Side-chain substitutions in a nanobody against ribosomal protein L29

The target is bacterial 50S ribosomal protein L29: MSFVSQIMRKASIVERSEVPTQEKATKFEELVDEAGMIRDRMEASFKRLSSNEMETLGPGRRKEIAQLTETILKLKSKRKEFRSETIH

The starting binder is a nanobody (VHH) of 116 residues: EVQLVESGGGLVQAGGSLGLSCSASGLDFSLNSMGWYRQAPGKQREFVARISLSGFTDYADTVKGRFTISRDNAKNTVYLQMNSLKPEDTAVYYCSSAWGDSREYWGQGTLVTVSS

A model of the two together, with the target as the first chain:
């Protein structure tokens, strides 16, 4: 299961929940924080690859890091939507 | 160097239980999804179970309700608890690691034989 799929599975559960929109915004903030921490660990692990590992594994790992970075931006955008939909 | 070493295989009677473990070294275990695959004689290797870094689990339909995958990140170990074993579960069981969707490493395997 991709790193993106793991985060997006959690996001989908929150979106389908019957909790108030403000609570969805809070839960999406938590997801943004989680995804950011995972990406930081992925970057650290990527930097520790040996030259041989970088040649064979590097392209795939770089792609996964880029995809998670894009996903974080989407989560932030959705969080902003939830905040702006709050009447109060 | 990455190493995945399976243990716990053996002979067990049908209806019995067996626990497998896989010890990992040389990788950032907590970032890896871990999985179990099996290969019966004359068949292709097939998916059994996997557990993500976040703890999400997925199982082959043929083992759902009977097998449980778990992980202990402090020990760099993934486990497969196999209950209600059937002769059809006879296979070499392989531990494997993935970084995201990229399956990167395989163990040497451990033999499980289920007698009727």
């Amino acid at each position: 299961m991709s790193f993106v799929s793991q985060i997006m599975r959690k996001a989908s559960i929150v979106e389908r929940s019957e909790v108030p929109t403000q609570e969805k915004a809070t839960k999406f903030e938590e997801l943004v924080d989680e995804a950011g921490m995972i990406r930081d660990r992925m970057e650290a692990s990527f930097k520790r690859l040996s030259s041989n590992e970088m040649e064979t594994l590097g392209p795939g790992r770089r792609k996964e890091i880029a995809q998670l970075t894009e996903t974080i931006l989407k989560l932030k955008s959705k969080r902003k939507e939830f905040r702006s939909e709050t009447i109060h | 160097e990455v190493q995945l070493v399976e243990s716990g295989g053996g002979l067990v009677q049908a209806g019995g239980s067996l626990g497998l473990s896989c010890s990992a070294s040389g990788l950032d275990f907590s970032l890896n999804s871990m999985g179990w695959y099996r290969q019966a004689p004359g068949k292709q290797r097939e998916f059994v179970a996997r557990i993500s870094l976040s703890g999400f689990t997925d199982y082959a339909d043929t083992v759902k309700g009977r097998f449980t995958i778990s992980r202990d990140n402090a020990k760099n170990t993934v486990y497969l608890q196999m209950n209600s074993l059937k002769p059809e579960d006879t296979a070499v069981y392989y531990c494997s690691s993935a970084w995201g969707d990229s399956r990167e490493y395989w163990g040497q395997g451990t033999l499980v034989t289920v007698s009727s």

The site is mostly helical. It takes in the target's N-terminal stretch from Met1 to Lys10, a helical face running from Glu34 to Arg48, and a further patch around Leu57, Arg61, Glu64 and Ile65. In the starting design, the binder's CDR1 lies against target Arg41, Met42 and Arg48, CDR2 gathers around target Gln6, and CDR3 reaches from the target's N terminus to the patch around Arg61. Numbering is sequential along each chain and follows no antibody scheme. All structures and binding outcomes described here are predicted, and none has been measured.

The first variant changes Arg50 to Lys in CDR2 and Trp99 to Tyr in CDR3, and predicted binding is reduced relative to the starting design. Arg50 only grazes target Met1, whereas Trp99 sits among target Phe3, Met42, Arg61, Glu64 and Ile65, joining all three parts of the site. The variant cannot be placed reliably on the target. A smaller ring may fail to span that space, although the two substitutions are not tested separately.

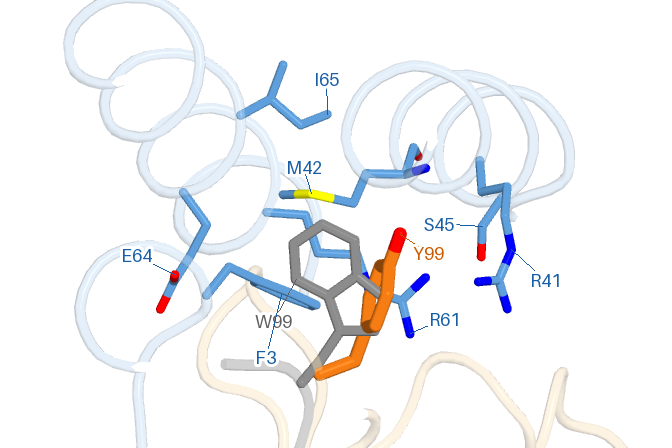
Trp99 to Tyr is overlaid on the earlier pose, with the old side chain gray, the new one orange and target residues, including Phe3, Met42, Arg61 and Ile65, blue. Only one of the repeated predictions is pictured each time, with dashes for its possible hydrogen bonds; the text follows the consensus of the predictions, so the two can differ.

Changing Ser54 to Thr together with Phe56 to Tyr, both in CDR2, underperforms the starting design in silico. Ser54 hydrogen-bonds to target Gln6 through backbone and side chain, and Phe56 rests against target Met1, Gln6 and Arg9. The substitutions add only a methyl and a hydroxyl, and with no dependable model of the new complex it is unclear which is poorly tolerated.

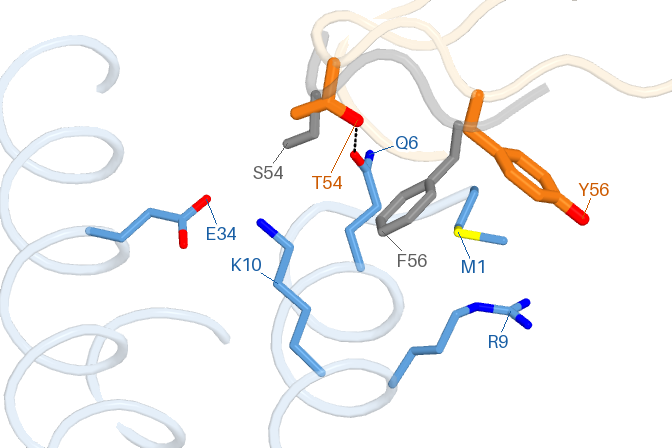
Ser54 to Thr and Phe56 to Tyr are shown with target Met1, Gln6, Arg9, Lys10 and Glu34.

Ser52 to Tyr, made alone in CDR2, is disfavored by the calculation. The serine tucks against target Gln6 and hydrogen-bonds to it, while the tyrosine variant finds no well-defined binding position. Tyrosine carries its hydroxyl at the far end of a bulky ring, which probably does not fit so close an approach.

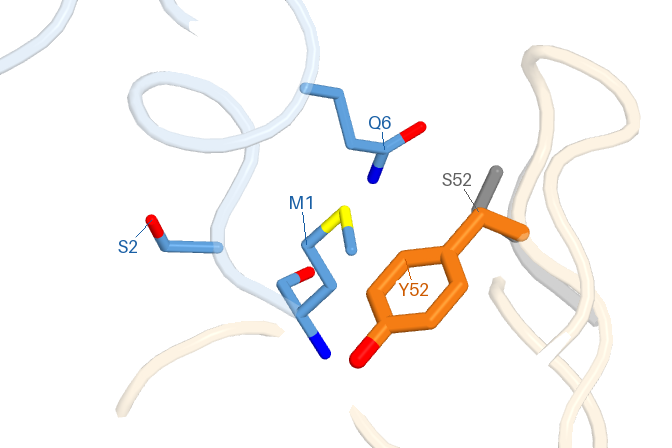
Ser52 to Tyr is overlaid on the earlier pose beside target Met1, Ser2 and Gln6.

Pairing Asp28 to Asn in CDR1 with Ser54 to Ala is computed to be unfavorable, so the starting design remains the best design so far. Asparagine lacks the charge that Asp28 uses in its salt bridge to target Arg48, and alanine lacks the hydroxyl that Ser54 offers target Gln6. Either loss could matter, but the variant's placement is too uncertain to tell.

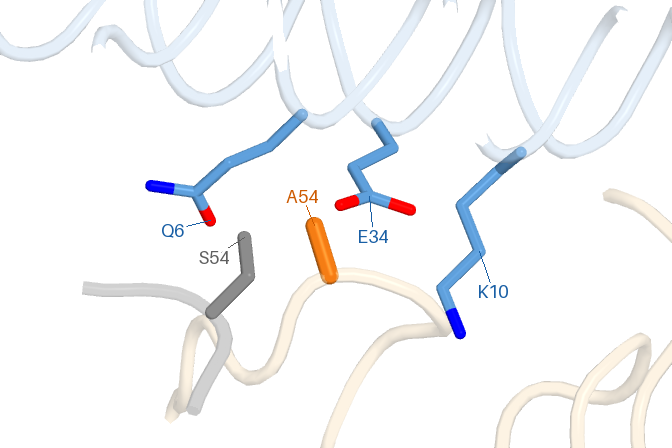
Ser54 to Ala is shown with target Gln6, Lys10 and Glu34.

With Ser30 to Thr in CDR1 and Ser54 to Phe, predicted binding is greatly improved. Thr30 keeps the hydrogen bond that serine makes to target Arg41. Position 54 trades its hydrogen bonds to target Gln6 for packing against Gln6, Ile7, Lys10, Glu34 and Ile38. The ring thus bridges two target helices, where the isoleucines and the carbon stems of the polar residues plausibly offer a good nonpolar seat. Elsewhere, binder Leu53 gains a backbone hydrogen bond to target Gln6 and binder Asp101 engages target Met1, while binder Tyr105 leaves target Leu57. Both substitutions are carried forward in the best design so far.

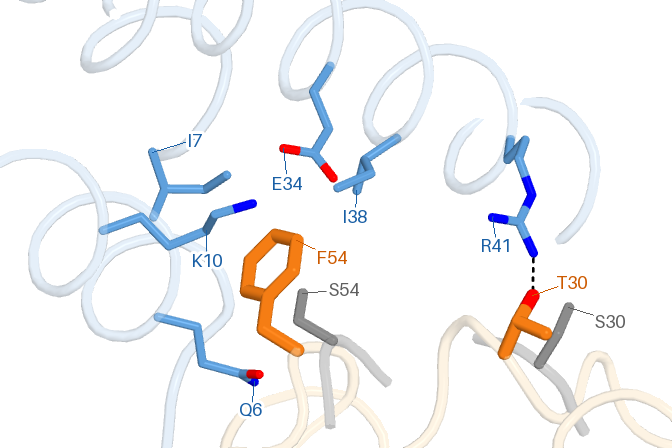
Ser54 to Phe and Ser30 to Thr are shown with target Gln6, Ile7, Lys10, Glu34, Ile38 and Arg41.

On this new background, Phe56 to Tyr combined with Asp101 to Pro in CDR3 is strongly disfavored by the calculation. Phe56 here lies along target Gln6, Arg9, Lys10 and Ile13. Asp101 hydrogen-bonds to the backbone of target Met1 and Ser2, and through its own backbone to target Glu64. Proline has neither a carboxylate nor a backbone NH, which could explain why no convincing complex forms, though the tyrosine may also contribute.

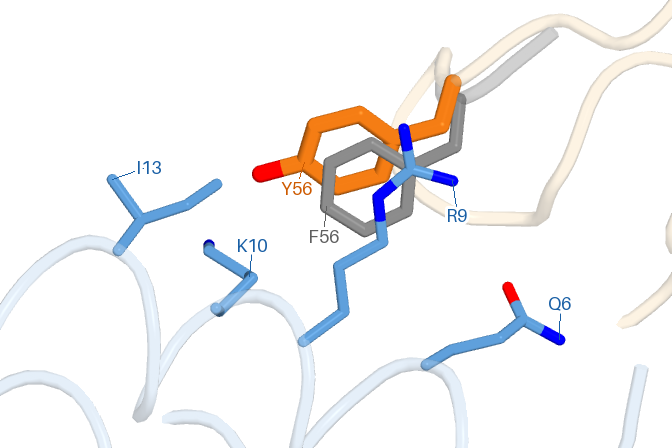
Phe56 to Tyr is overlaid on the earlier pose beside target Gln6, Arg9, Lys10 and Ile13.

Glu104 to Thr in CDR3 sharply reduces predicted binding. The glutamate forms a salt bridge with target Arg61 and leans on Leu57, whereas the short, neutral threonine makes no lasting contact. The binder also shifts, so that its Asp28 and Thr30 lose target Arg41 and its Ser52 no longer presses against target Gln6. This suggests that Glu104 helps to orient the whole nanobody.

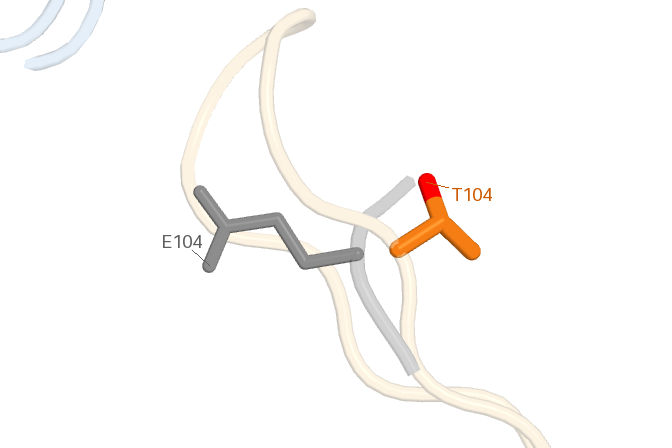
Glu104 to Thr is shown with the previous binder laid onto the new pose and no target residue near enough to draw.

A variant with Gly100 to His and Glu104 to Tyr, both in CDR3, underperforms by a wide margin in silico. Gly100 lightly brushes target Met1, Ser2, Phe3 and Glu64, so a side chain there may cause crowding, and tyrosine cannot replace the charge pairing of Glu104 with target Arg61. No trustworthy pose emerges to distinguish these explanations.

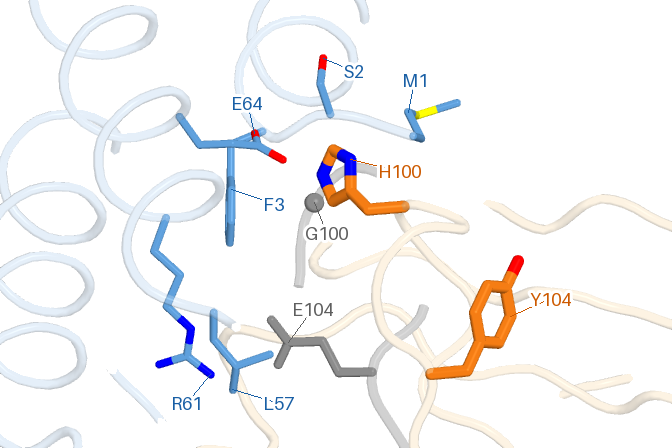
Gly100 to His and Glu104 to Tyr are overlaid on the earlier pose near target Met1, Phe3, Leu57, Arg61 and Glu64.

Gly100 to Tyr on its own is computed to be highly unfavorable. Glycine lets the loop pass close to the target's first residues, and with tyrosine the binding position is unresolved. The likely need is for very little bulk, or for a backbone shape that glycine adopts easily.

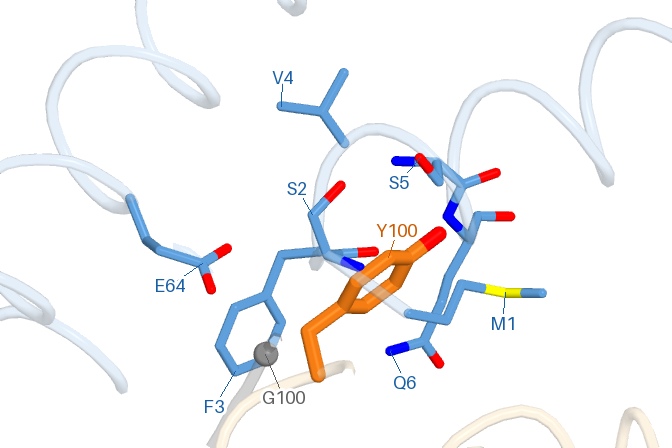
Gly100 to Tyr is overlaid on the earlier pose with target Met1 through Gln6 and Glu64.

When Asp28 to Trp is combined with Phe56 to Glu, predicted binding is much reduced. In the best design so far, Asp28 pairs with target Arg41, a salt bridge that tryptophan cannot make. Glutamate at 56 might seem suited to target Arg9 and Lys10, but it gives up the ring that lies against them. The variant docks too uncertainly to apportion the loss.

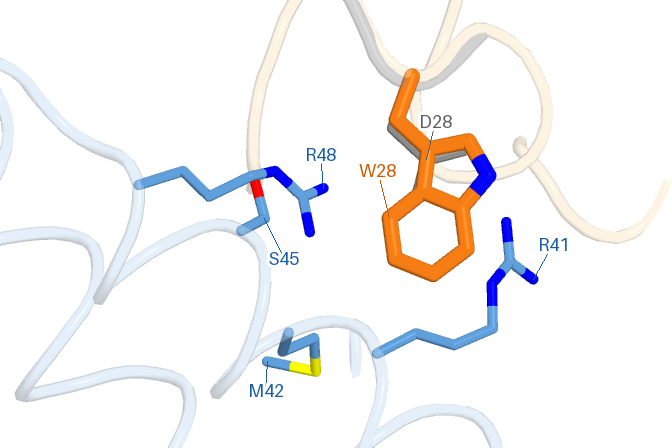
Asp28 to Trp is overlaid on the earlier pose beside target Arg41, Met42, Ser45 and Arg48.

Ser33 to Thr in CDR1 outperforms the best design so far in silico and is carried forward. The local contacts do not explain this, since serine hydrogen-bonds to target Gln6 and threonine only skims Met1 and Gln6. Elsewhere, binder Phe56 regains contact with target Met1, and binder Tyr105 with target Leu57, so the added methyl may act indirectly on how the loops sit.

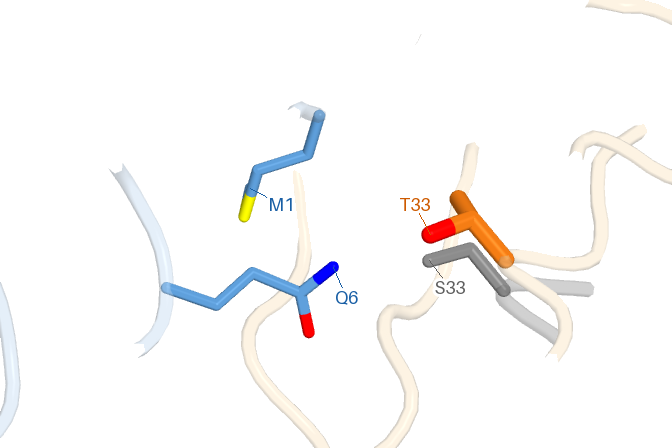
Ser33 to Thr is shown with target Met1 and Gln6.

Introducing Leu53 to Phe in CDR2 and Asp101 to Leu into that design is heavily disfavored by the calculation. Leu53 fits against target Phe3, Gln6 and Ile38, where a rigid ring may be too large. Leucine at 101 cannot reproduce the aspartate's side-chain hydrogen bonds to the backbone of target Met1 and Ser2. The new contacts cannot be modelled with confidence, and either change could be responsible.

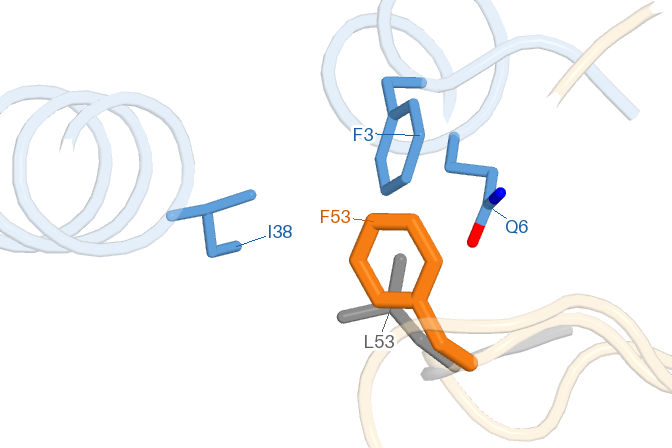
Leu53 to Phe is overlaid on the earlier pose beside target Phe3, Gln6 and Ile38.

Phe56 to His with Trp99 to Thr is computed to be very unfavorable. Histidine puts a smaller, more polar ring where Phe56 covers target Met1, Gln6, Arg9 and Lys10. Threonine is probably far too small to fill the tryptophan's place between target Phe3, Met42 and Ile65. With both aromatic contacts altered at once, the binder has no clear placement.

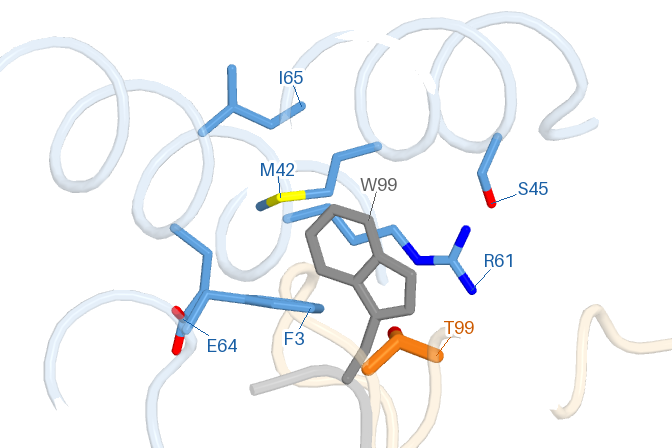
Trp99 to Thr is overlaid on the earlier pose among target Phe3, Met42, Arg61, Glu64 and Ile65.

Thr33 to Ile together with Leu53 to Val greatly reduces predicted binding. Isoleucine adds bulk and removes a hydroxyl at a position in only faint contact with the target, while valine may fall short of target Phe3 and Ile38, which leucine reaches. Both ideas remain tentative, because the changes come together and yield no reliable complex.

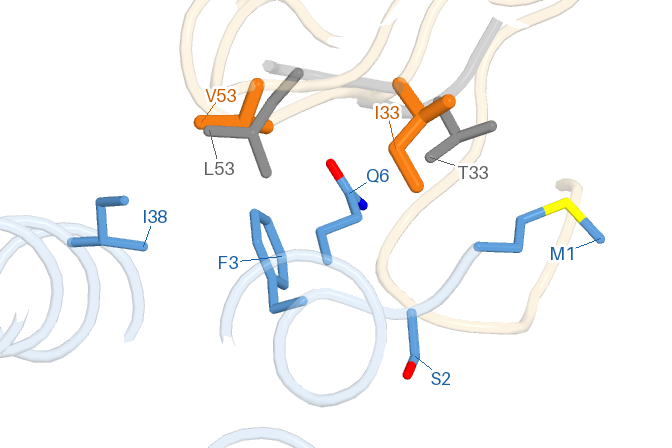
Leu53 to Val and Thr33 to Ile are shown with target Met1, Ser2, Phe3, Gln6 and Ile38.

The single substitution Phe56 to Ser underperforms severely in silico. It removes the ring lying across target Met1, Gln6, Arg9 and Lys10 and leaves the pose in doubt. This variant isolates position 56, and it suggests that these long target side chains, though mostly polar at their tips, favor a broad nonpolar partner.

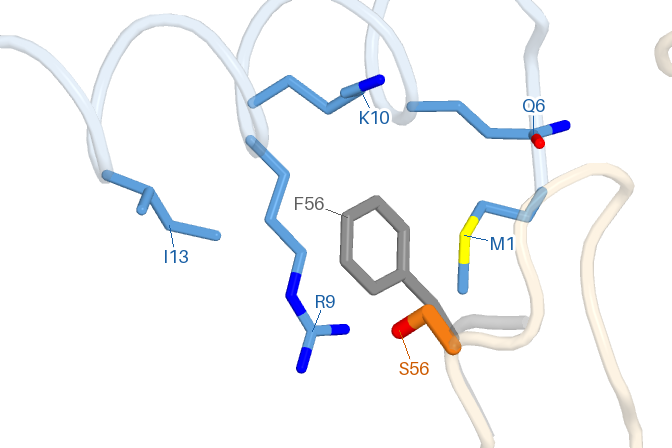
Phe56 to Ser is overlaid on the earlier pose beside target Met1, Gln6, Arg9, Lys10 and Ile13.

Phe54 to Glu is strongly disfavored by the calculation. The packing around target Ile7 and Ile38 disappears, and the new carboxylate sits near target Glu34, where repulsion is expected. The effect spreads through CDR2: Ser52 loses its packing against target Gln6, Leu53 its backbone hydrogen bond to the same residue, and Phe56 its contact with target Met1.

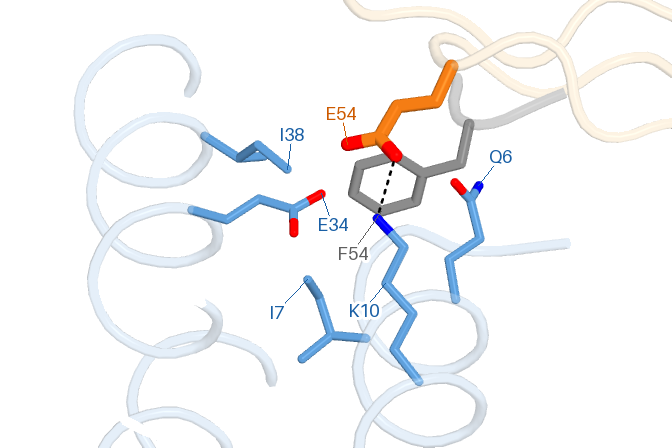
Phe54 to Glu is shown with target Gln6, Ile7, Lys10, Glu34 and Ile38.

Returning Phe54 to Ser leaves predicted binding much reduced. Serine recovers its hydrogen bonds to target Gln6, but the packing across the two helices is gone, and binder Tyr105 loses target Leu57. Because Thr30 and Thr33 stay in place, this shows that Phe54 matters in its own right. Covering this patch appears to be worth more than the serine's hydrogen bonds.

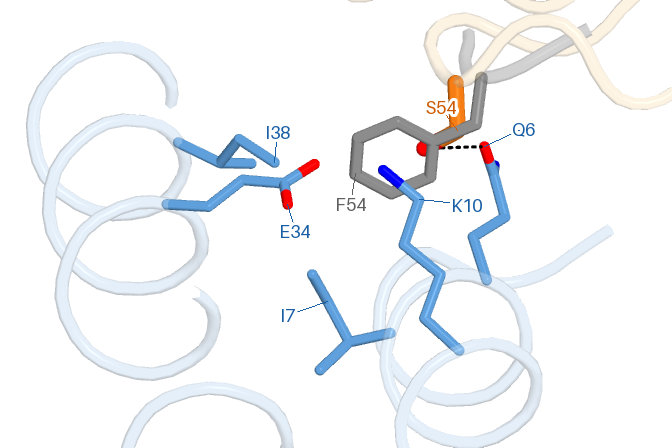
Phe54 to Ser is shown with target Gln6, Ile7, Lys10, Glu34 and Ile38.

Phe54 to Trp combined with Phe56 to Gln is computed to be far less favorable than the best design so far. Tryptophan may be oversized for the seat by target Ile7 and Ile38, but losing the ring that rests on target Arg9 and Lys10 could be enough alone. Without a credible pose or a separate test, tryptophan at 54 remains an open question.

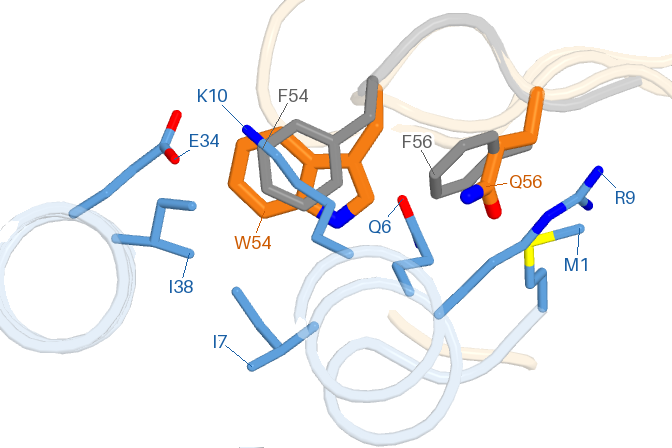
Phe54 to Trp and Phe56 to Gln are overlaid on the earlier pose near target Gln6, Ile7, Arg9, Lys10 and Ile38.

The best design overall carries Ser30 to Thr, Ser33 to Thr and Ser54 to Phe: EVQLVESGGGLVQAGGSLGLSCSASGLDFTLNTMGWYRQAPGKQREFVARISLFGFTDYADTVKGRFTISRDNAKNTVYLQMNSLKPEDTAVYYCSSAWGDSREYWGQGTLVTVSS

It far outperforms the starting design in silico, although confidence in its predicted interface is only moderate.

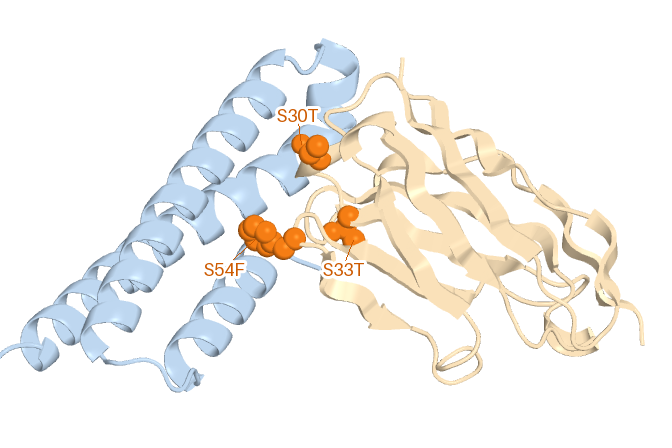
The whole final complex is shown with the target pale blue, the binder pale orange and the side chains that differ from the start as orange spheres.

Against this target, the predictions favor a nonpolar center that ties the helices together. Binder Phe54 covers target Ile7 and Ile38, and binder Phe56 lies along target Met1, Gln6, Arg9 and Lys10, with single substitutions supporting both. Binder Trp99 and Leu53 sit against target Phe3, as does the untested Leu31. The case for keeping tryptophan and leucine at 99 and 53 rests on their contacts and on paired substitutions.

Around that center, the predictions favor well-placed acids and small residues. Binder Glu104, paired with target Arg61, is the best-supported acid. Binder Asp28, facing target Arg48 or Arg41, and Asp101, at the target's N terminus, are changed only in combination. Serine is preferred at binder position 52 and glycine at 100, and threonine is favored over serine at 33, while any separate benefit of Thr30 is unknown. The calculations argue against bulky rings at 52 or 100, small polar residues at 54 or 56, an acid at 54 beside target Glu34, and a short neutral side chain at 104.